# Exploring a minibinder's interface with a translation initiation inhibitor

The starting design was a 69-residue minibinder that laid two helices and their connecting loop across a largely helical surface of its target, a translation initiation inhibitor.

Target sequence: MVRHHVNLQAVNTTKSPSPVGPYNQAIIAGDWMYCSGQISLDPMNGHMIGNNDIEKETYQVLTNLQGVLSSAGVTTNQVVRTTVFLVDLKDFAKVNTIYGKFFGDGVYPARACIEVTALPKGARIEIDCIAFLK

Starting binder sequence: MSLRERLRRVAEQFSGMTLKQIEVFAPHTFKDAMKVNVLRVRIEGDRIIFLLRVEETGEEIEVTVRHLR

A model of the two together, with the target as the first chain:
Amino acid sequence: MVRHHVNLQAVNTTKSPSPVGPYNQAIIAGDWMYCSGQISLDPMNGHMIGNNDIEKETYQVLTNLQGVLSSAGVTTNQVVRTTVFLVDLKDFAKVNTIYGKFFGDGVYPARACIEVTALPKGARIEIDCIAFLK
Amino acid sequence: MSLRERLRRVAEQFSGMTLKQIEVFAPHTFKDAMKVNVLRVRIEGDRIIFLLRVEETGEEIEVTVRHLR
Repeated sequence: MVRHHVNLQAVNTTKSPSPVGPYNQAIIAGDWMYCSGQISLDPMNGHMIGNNDIEKETYQVLTNLQGVLSSAGVTTNQVVRTTVFLVDLKDFAKVNTIYGKFFGDGVYPARACIEVTALPKGARIEIDCIAFLK
Repeated sequence: MSLRERLRRVAEQFSGMTLKQIEVFAPHTFKDAMKVNVLRVRIEGDRIIFLLRVEETGEEIEVTVRHLR
């Protein structure tokens, strides 16, 4: 193996829910920040917020991502990529409205949105992102 | 952990957002996570100041967190 020592920095902040498995809230590698997907967990107690209301879940998911980004001094304008996972693509218009407000004063990230059979803890939406640190 | 300390922890999620973003996102987060209404948000220097009202009791609480720009 030519690459024996990869320099990865784990992001660990109370501004977002603690991991519930073998992952970090984000990993910084070089100039790039790779954020784990977020669902609508309460950062204080780890329970789902929103009672399966897609709009309430979307607000909390994006707030959780913001907590991770801000812990590294990163703003939404530095996000270059998002992936949106939905259990029902009919929710996309409602998600887009809130998503647009989150990124609205900058260049929108590149994005994929896909429908999946299920998400952890019965969530209706999960969003991950990649940010550029410079 | 006291109510004020829990409110501060929620408020810290908004550090680094613009005032416009905070005004959109914080009311939903406080209401849905804690049954707390945001009455007012303002930025003073490097601080974000939230005036909050607990739905159950009507108590008004002011919480201040550091604003990272």

All structures and binding changes described here were computed, not measured in the lab.

On the binder's first helix, Arg6 and Arg9 rested on target Met44, Gln13 reached between target Lys15 and Asn64, and Phe14 lay against target Thr63. In the loop, Ser15 and Met17 met target Gln66. On the second helix, Gln21 hydrogen-bonded to the target, and Phe25 sat in a mostly hydrophobic pocket formed by target Tyr59, Leu62, Ile98, Lys101 and Phe102.

Each mutant was made from, and compared with, the best design up to that point, called the current lead.

## The first helix and its flanking loops

The first mutant was E12Q/Q13L. Glu12 had only grazed target Lys15, whereas Gln13 had hydrogen-bonded to the target's Lys15 backbone and Asn64 while touching its Pro43 and Thr63. For this mutant, binding was expected to be weaker than the starting design's. Leu13 still met target Lys15 and Pro43, but its side chain could form no hydrogen bonds. That was the likelier cause, although the two swaps were not separated.

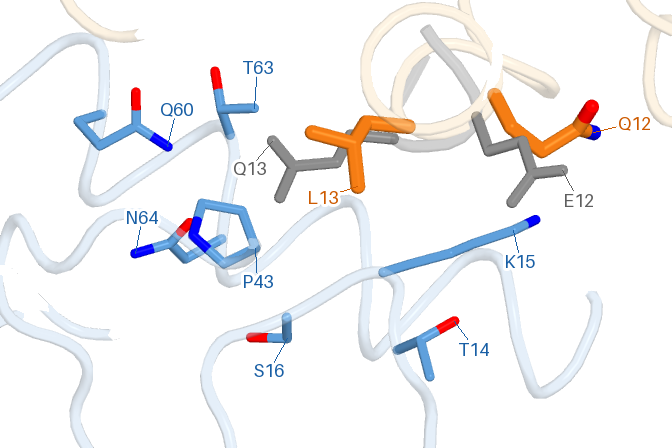
E12Q/Q13L near target Lys15, Pro43, Thr63 and Asn64, with old side chains in gray, new ones in orange and target residues in blue. Only one of the repeated predictions is pictured each time, with dashes for its possible hydrogen bonds; a bond that most other predictions lack is treated as absent in the text.

R6L replaced an arginine that had leaned on target Met44. The prediction flagged a possible large loss of affinity. Leu6 hardly reached the methionine, and binder His28 lost its hydrogen bond to target Tyr59. Leucine's hydrophobicity apparently did not ensure good packing here.

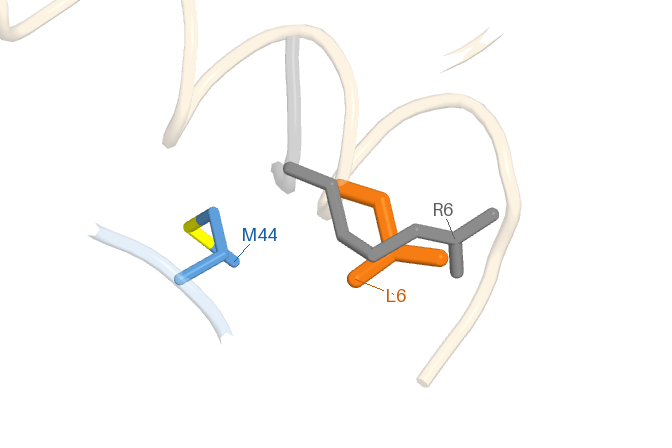
R6L beside target Met44.

F14D put aspartate in place of the ring that had covered target Thr63. It yielded a binder predicted to grip the target far less firmly than the current lead. The mutant could not be placed reliably on the target. Trading a large nonpolar surface for a charge that is costly to bury may have disrupted the packing.

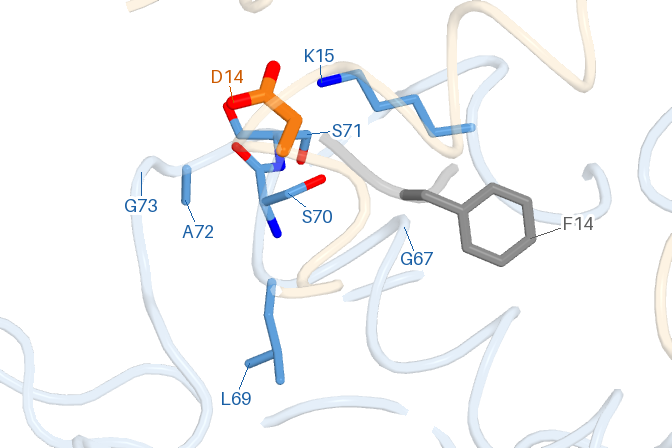
F14D laid onto the earlier design's pose, near target Lys15, Gly67 and Ser70.

E12K/T18V changed Glu12, at the fringe of target Lys15, and Thr18, a loop residue with no lasting target contact. Carrying both swaps, the binder was predicted to bind far worse than the current lead. No trustworthy pose emerged, so contacts could not explain the result. Repulsion between the lysines and a disturbed binder loop were both possible.

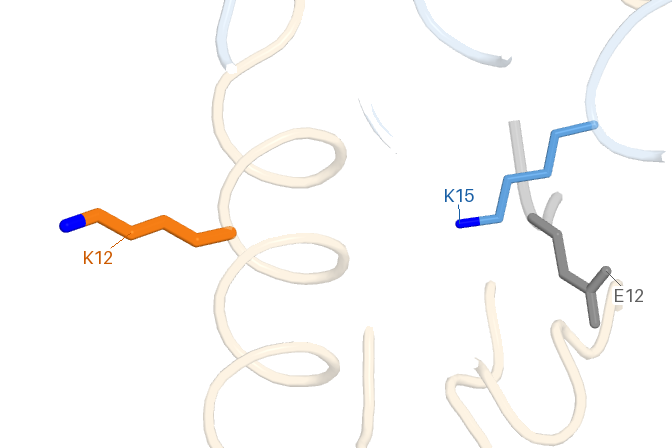
E12K laid onto the earlier design's pose, beside target Lys15.

M1Y altered the binder's first residue, which had just brushed target Met44. The modelled interface was plausibly about as stable as before, and the swap was not kept. Tyr1 did settle against the methionine, but a contact from a presumably mobile chain end may have been worth little.

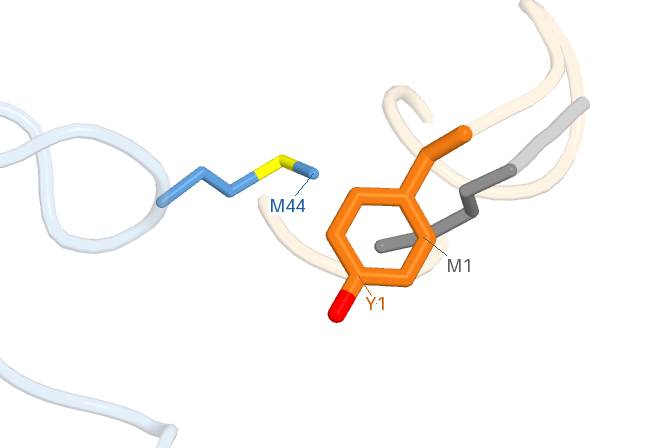
M1Y beside target Met44.

## The second helix and the strand beyond it

F25W enlarged the ring that had occupied the pocket between target Tyr59 and Phe102. Binding was expected to be much weaker than the current lead's. Trp25 touched the same pocket residues and added a hydrogen bond to target Thr63, but binder Val24 came away from target Lys101. The bulkier ring may have fitted only by displacing its surroundings.

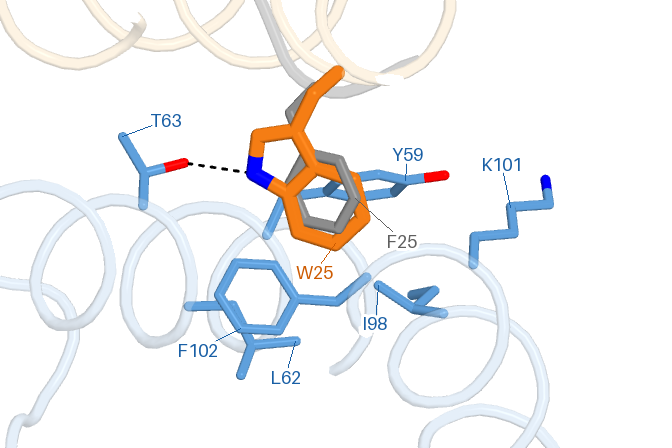
F25W among target Tyr59, Leu62, Thr63, Ile98, Lys101 and Phe102.

A33V changed an alanine that had scarcely reached target Asp42 and Ile49. This swap was flagged for a possible gain in predicted affinity, and the mutant became the current lead. Val33 packed against target Ile49, while binder Gln13 and Thr29 both gained hydrogen bonds to target Gln60. The extra methyl groups probably filled a gap beside a hydrophobic partner.

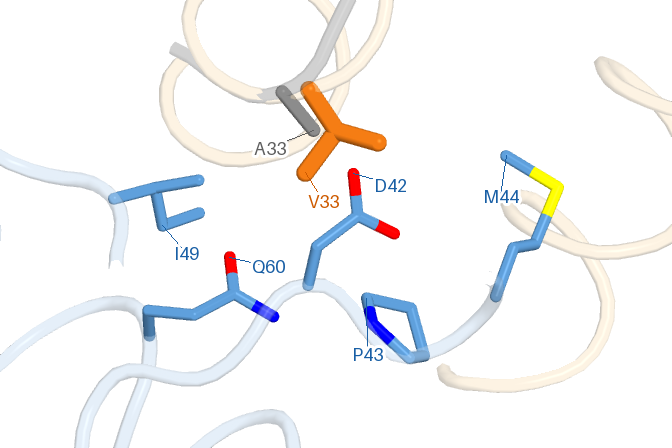
A33V with target Asp42, Met44, Ile49 and Gln60.

N37D placed a charge on the first strand, where Asn37 had made no consistent target contact. The resulting binder was predicted to hold on about as firmly as the current lead and was not carried forward. Asp37 also stayed clear of the target, which probably explained the indifference. Binder Leu68 lost its contact with target Gly73 at no evident cost.

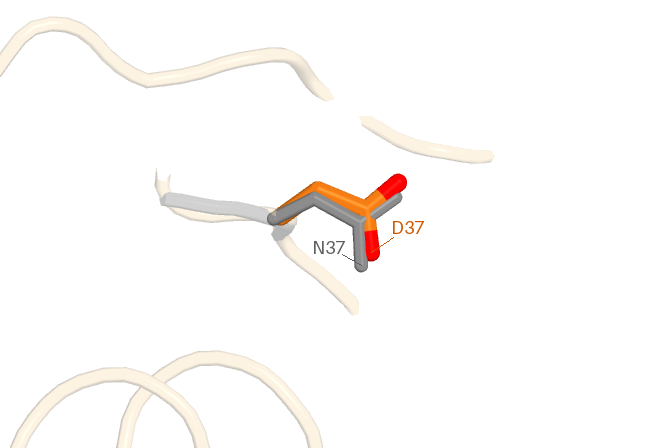
N37D, with no target residue close enough to be drawn.

F25Q exchanged the ring in the target's hydrophobic pocket for a polar amide. With this swap, the binder was computed to bind far worse than the current lead. Its position on the target was left uncertain. Glutamine presumably offered too little nonpolar surface to pay for its burial.

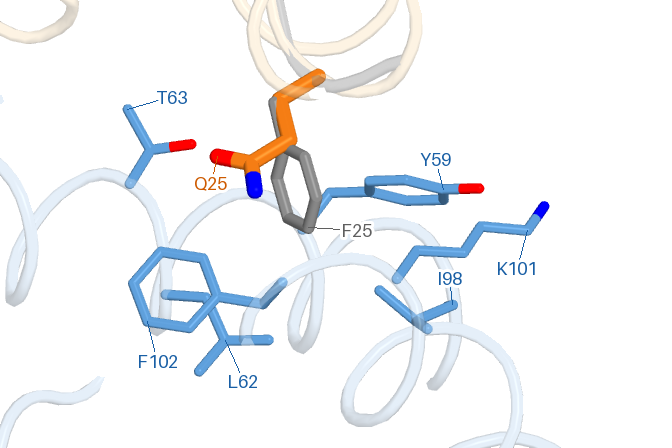
F25Q laid onto the earlier design's pose, among target Tyr59, Leu62, Ile98 and Phe102.

## The target's Met44 loop and helical face

R6V shortened the side chain that had lain on target Met44. The modelled interface was plausibly much less stable than the current lead's. Val6 kept the methionine contact, but binder Gln13 lost its hydrogen bond to target Gln60. Since leucine had also fared badly, a branched hydrophobic residue here may have shifted how the first helix sat.

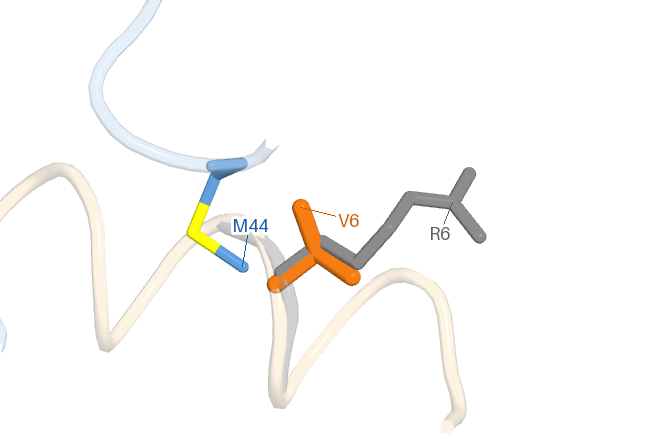
R6V beside target Met44.

V24E/L68R changed Val24, which had touched target Lys101, and Leu68, which had touched target Ser70 and Gly73. Binding was expected to be stronger than the current lead's, and both swaps joined A33V in the new lead. Glu24 formed a salt bridge with target Lys101 and a hydrogen bond to target Tyr59, packing against both, while Arg68 found no steady partner. Charge pairing at the pocket's rim was the natural explanation, though neither swap was tested alone.

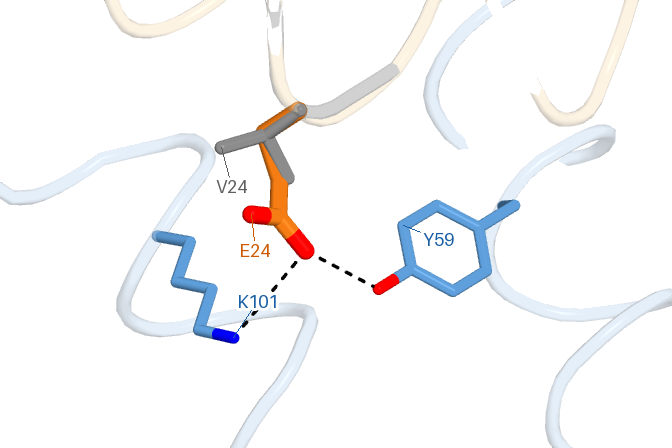
V24E with target Tyr59 and Lys101.

M17H replaced the loop methionine that had spanned target Gln66 and Phe102. The calculation flagged a possible steep drop in affinity. His17 hydrogen-bonded to target Gln66 but no longer reached Phe102, and the backbone of binder Ser15 switched from target Gln66 to Ser70. Binder Glu12 and Gln13 also lost contacts, with target Lys15 and Gln60 respectively. A flexible, nonpolar chain probably bridged this surface better than a polar ring.

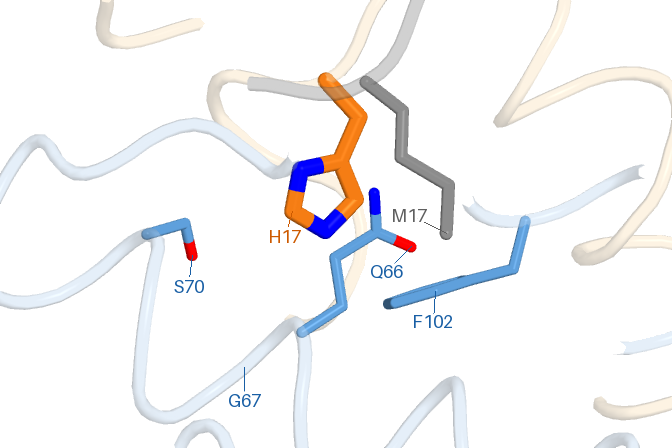
M17H with target Gln66, Gly67, Ser70 and Phe102.

T29V traded a hydroxyl for a methyl on a residue that had hydrogen-bonded to target Gln60 and Thr63. It produced a binder predicted to grip more firmly, which became the current lead. Val29 gave up those bonds and packed against target Tyr59 and Thr63. Binder Arg9 gained a hydrogen bond to the backbone of target Pro43, and binder Met34 reached target Met44, although Glu12 and Asp32 on the binder lost some packing. The hydroxyl's bonds may not have repaid the cost of removing it from water.

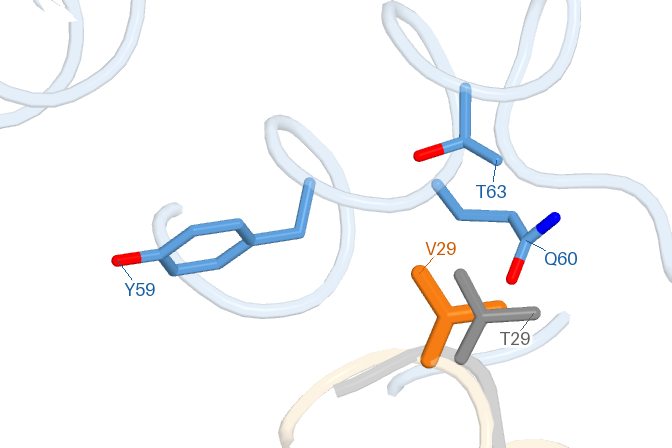
T29V with target Tyr59, Gln60 and Thr63.

R6S put a small polar residue where arginine had rested on target Met44. Carrying it, the binder was predicted to bind much like the current lead, which stayed unchanged. Ser6 still touched the methionine. Arginine thus seemed dispensable in this lead. The contacts did not explain why serine fared better than leucine or valine, and those had been tried in earlier leads.

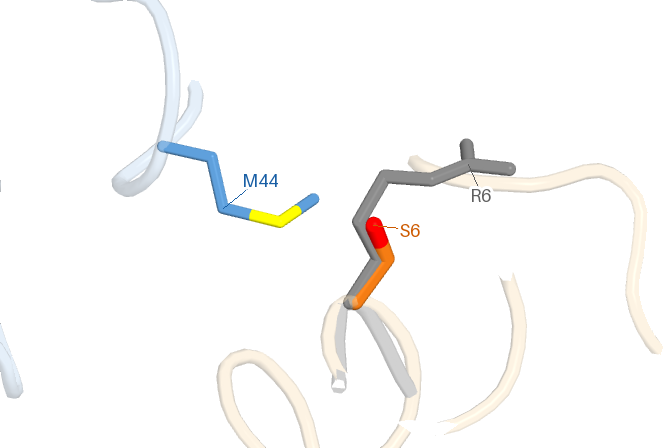
R6S beside target Met44.

## The hydrophobic pocket

G16Y/F25I changed a loop glycine that had skimmed target Gln66, along with the phenylalanine in the pocket. The predicted interface was plausibly far less stable than the current lead's. Tyr16 reached target Ser70, Gly73 and Thr75, and binder Arg69 gained a salt bridge with target Asp105. However, Ile25 retained only target Tyr59 and Phe102, and binder Arg9 and Gln13 lost hydrogen bonds. An underfilled pocket, a distorted loop or both could have been responsible.

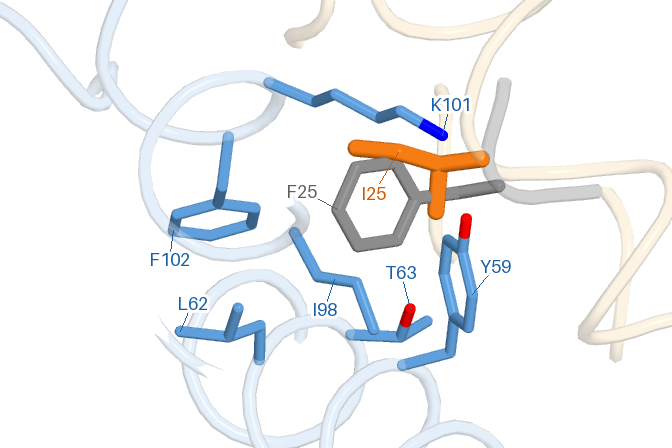
F25I among target Tyr59, Leu62, Ile98, Lys101 and Phe102.

F25M substituted a flexible, nonpolar chain for the ring that had reached across the pocket. Expected binding was weaker than the current lead's. Met25 touched target Tyr59, Leu62 and Phe102 but missed Ile98 and Lys101, and binder Met17 and Met34 lost contacts too. Methionine seemed to suit the pocket's chemistry without matching its shape.

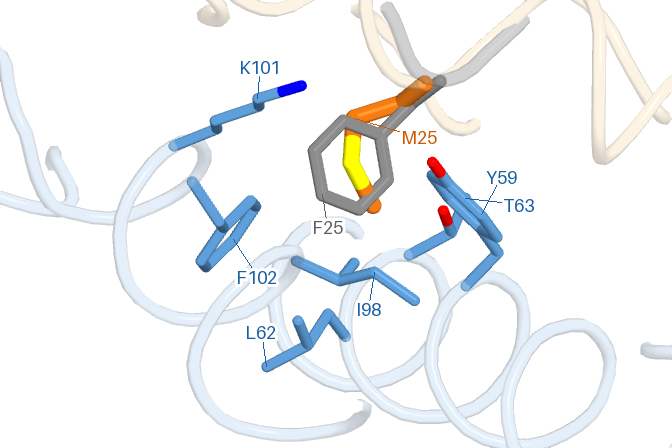
F25M among target Tyr59, Leu62, Ile98, Lys101 and Phe102.

## Polar contacts along both helices

Q13N/H28Y changed Gln13, which had hydrogen-bonded to the target's Lys15 backbone, Gln60 and Asn64, and His28, which had hydrogen-bonded to target Tyr59. The pair yielded a binder with a far looser predicted grip than the current lead. Asn13 bonded to the backbone at target Lys15 and Thr63 but lost Gln60 and Asn64, while Tyr28 lay against target Tyr59 without a hydrogen bond. Asparagine's shorter reach probably mattered, but either swap could have contributed.

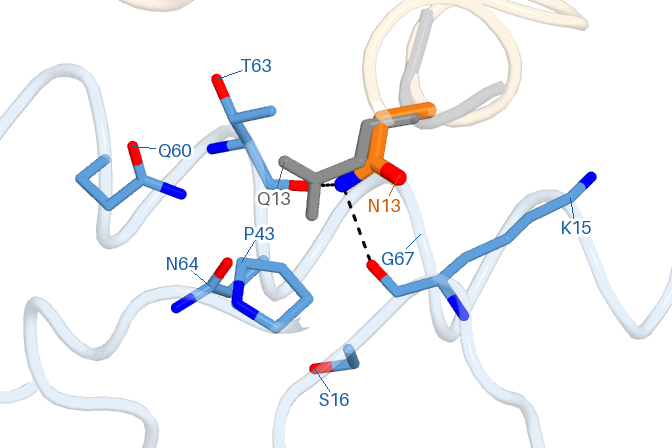
Q13N with target Lys15, Pro43, Gln60, Thr63 and Asn64.

Q21Y/D32V replaced Gln21, which had hydrogen-bonded to the target's Thr76 and Phe102 backbone, and Asp32, which had rested on target Lys56. With these swaps, the binder was predicted to bind far worse than the current lead. No dependable pose was found, leaving the cause open. Tyrosine may have been too bulky for glutamine's site, and valine removed a negative charge near a target lysine.

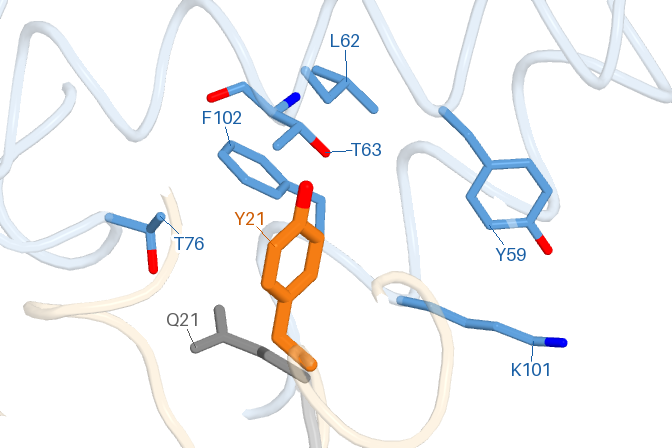
Q21Y laid onto the earlier design's pose, near target Thr76, Lys101 and Phe102.

## The whole interface

The best design overall carried V24E/T29V/A33V/L68R. It was predicted to bind far better than the starting design, with a confidently modelled interface.

Final binder sequence: MSLRERLRRVAEQFSGMTLKQIEEFAPHVFKDVMKVNVLRVRIEGDRIIFLLRVEETGEEIEVTVRHRR

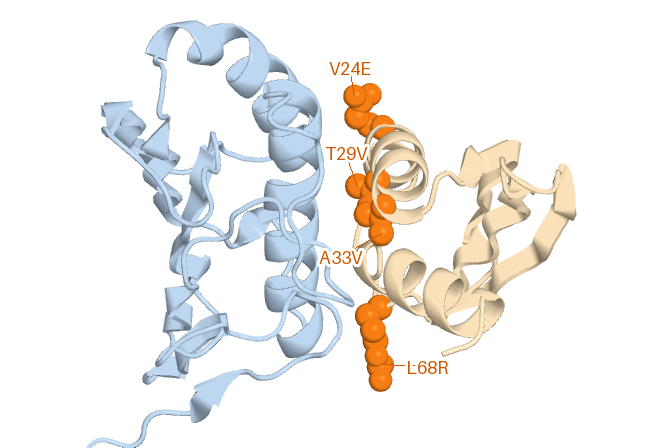
The final complex, with the target in pale blue, the binder in pale orange and the side chains of V24E/T29V/A33V/L68R as orange spheres.

For this target, the predictions favored phenylalanine at binder position 25, where larger, nonaromatic and polar replacements all fared worse. They also favored compact hydrophobic residues further along that helix: Val29 against target Tyr59 and Thr63, and Val33 against target Ile49. Binder Phe14 and Met17 were preferred to the charged or polar alternatives tried.

Around this packing, the favored designs had polar side chains able to reach specific partners: Gln13 for the target's Lys15 backbone, Gln60 and Asn64, Gln21 for target Thr76, Glu24 for target Lys101, and His28 for target Tyr59. The evidence for these came from paired swaps and was less certain.

The predictions argued against leucine or valine at binder position 6, and against accepting a new hydrogen bond at the expense of existing packing, as happened with Trp25 and His17. They favored keeping the pocket filled and adding modest nonpolar surface along the second helix.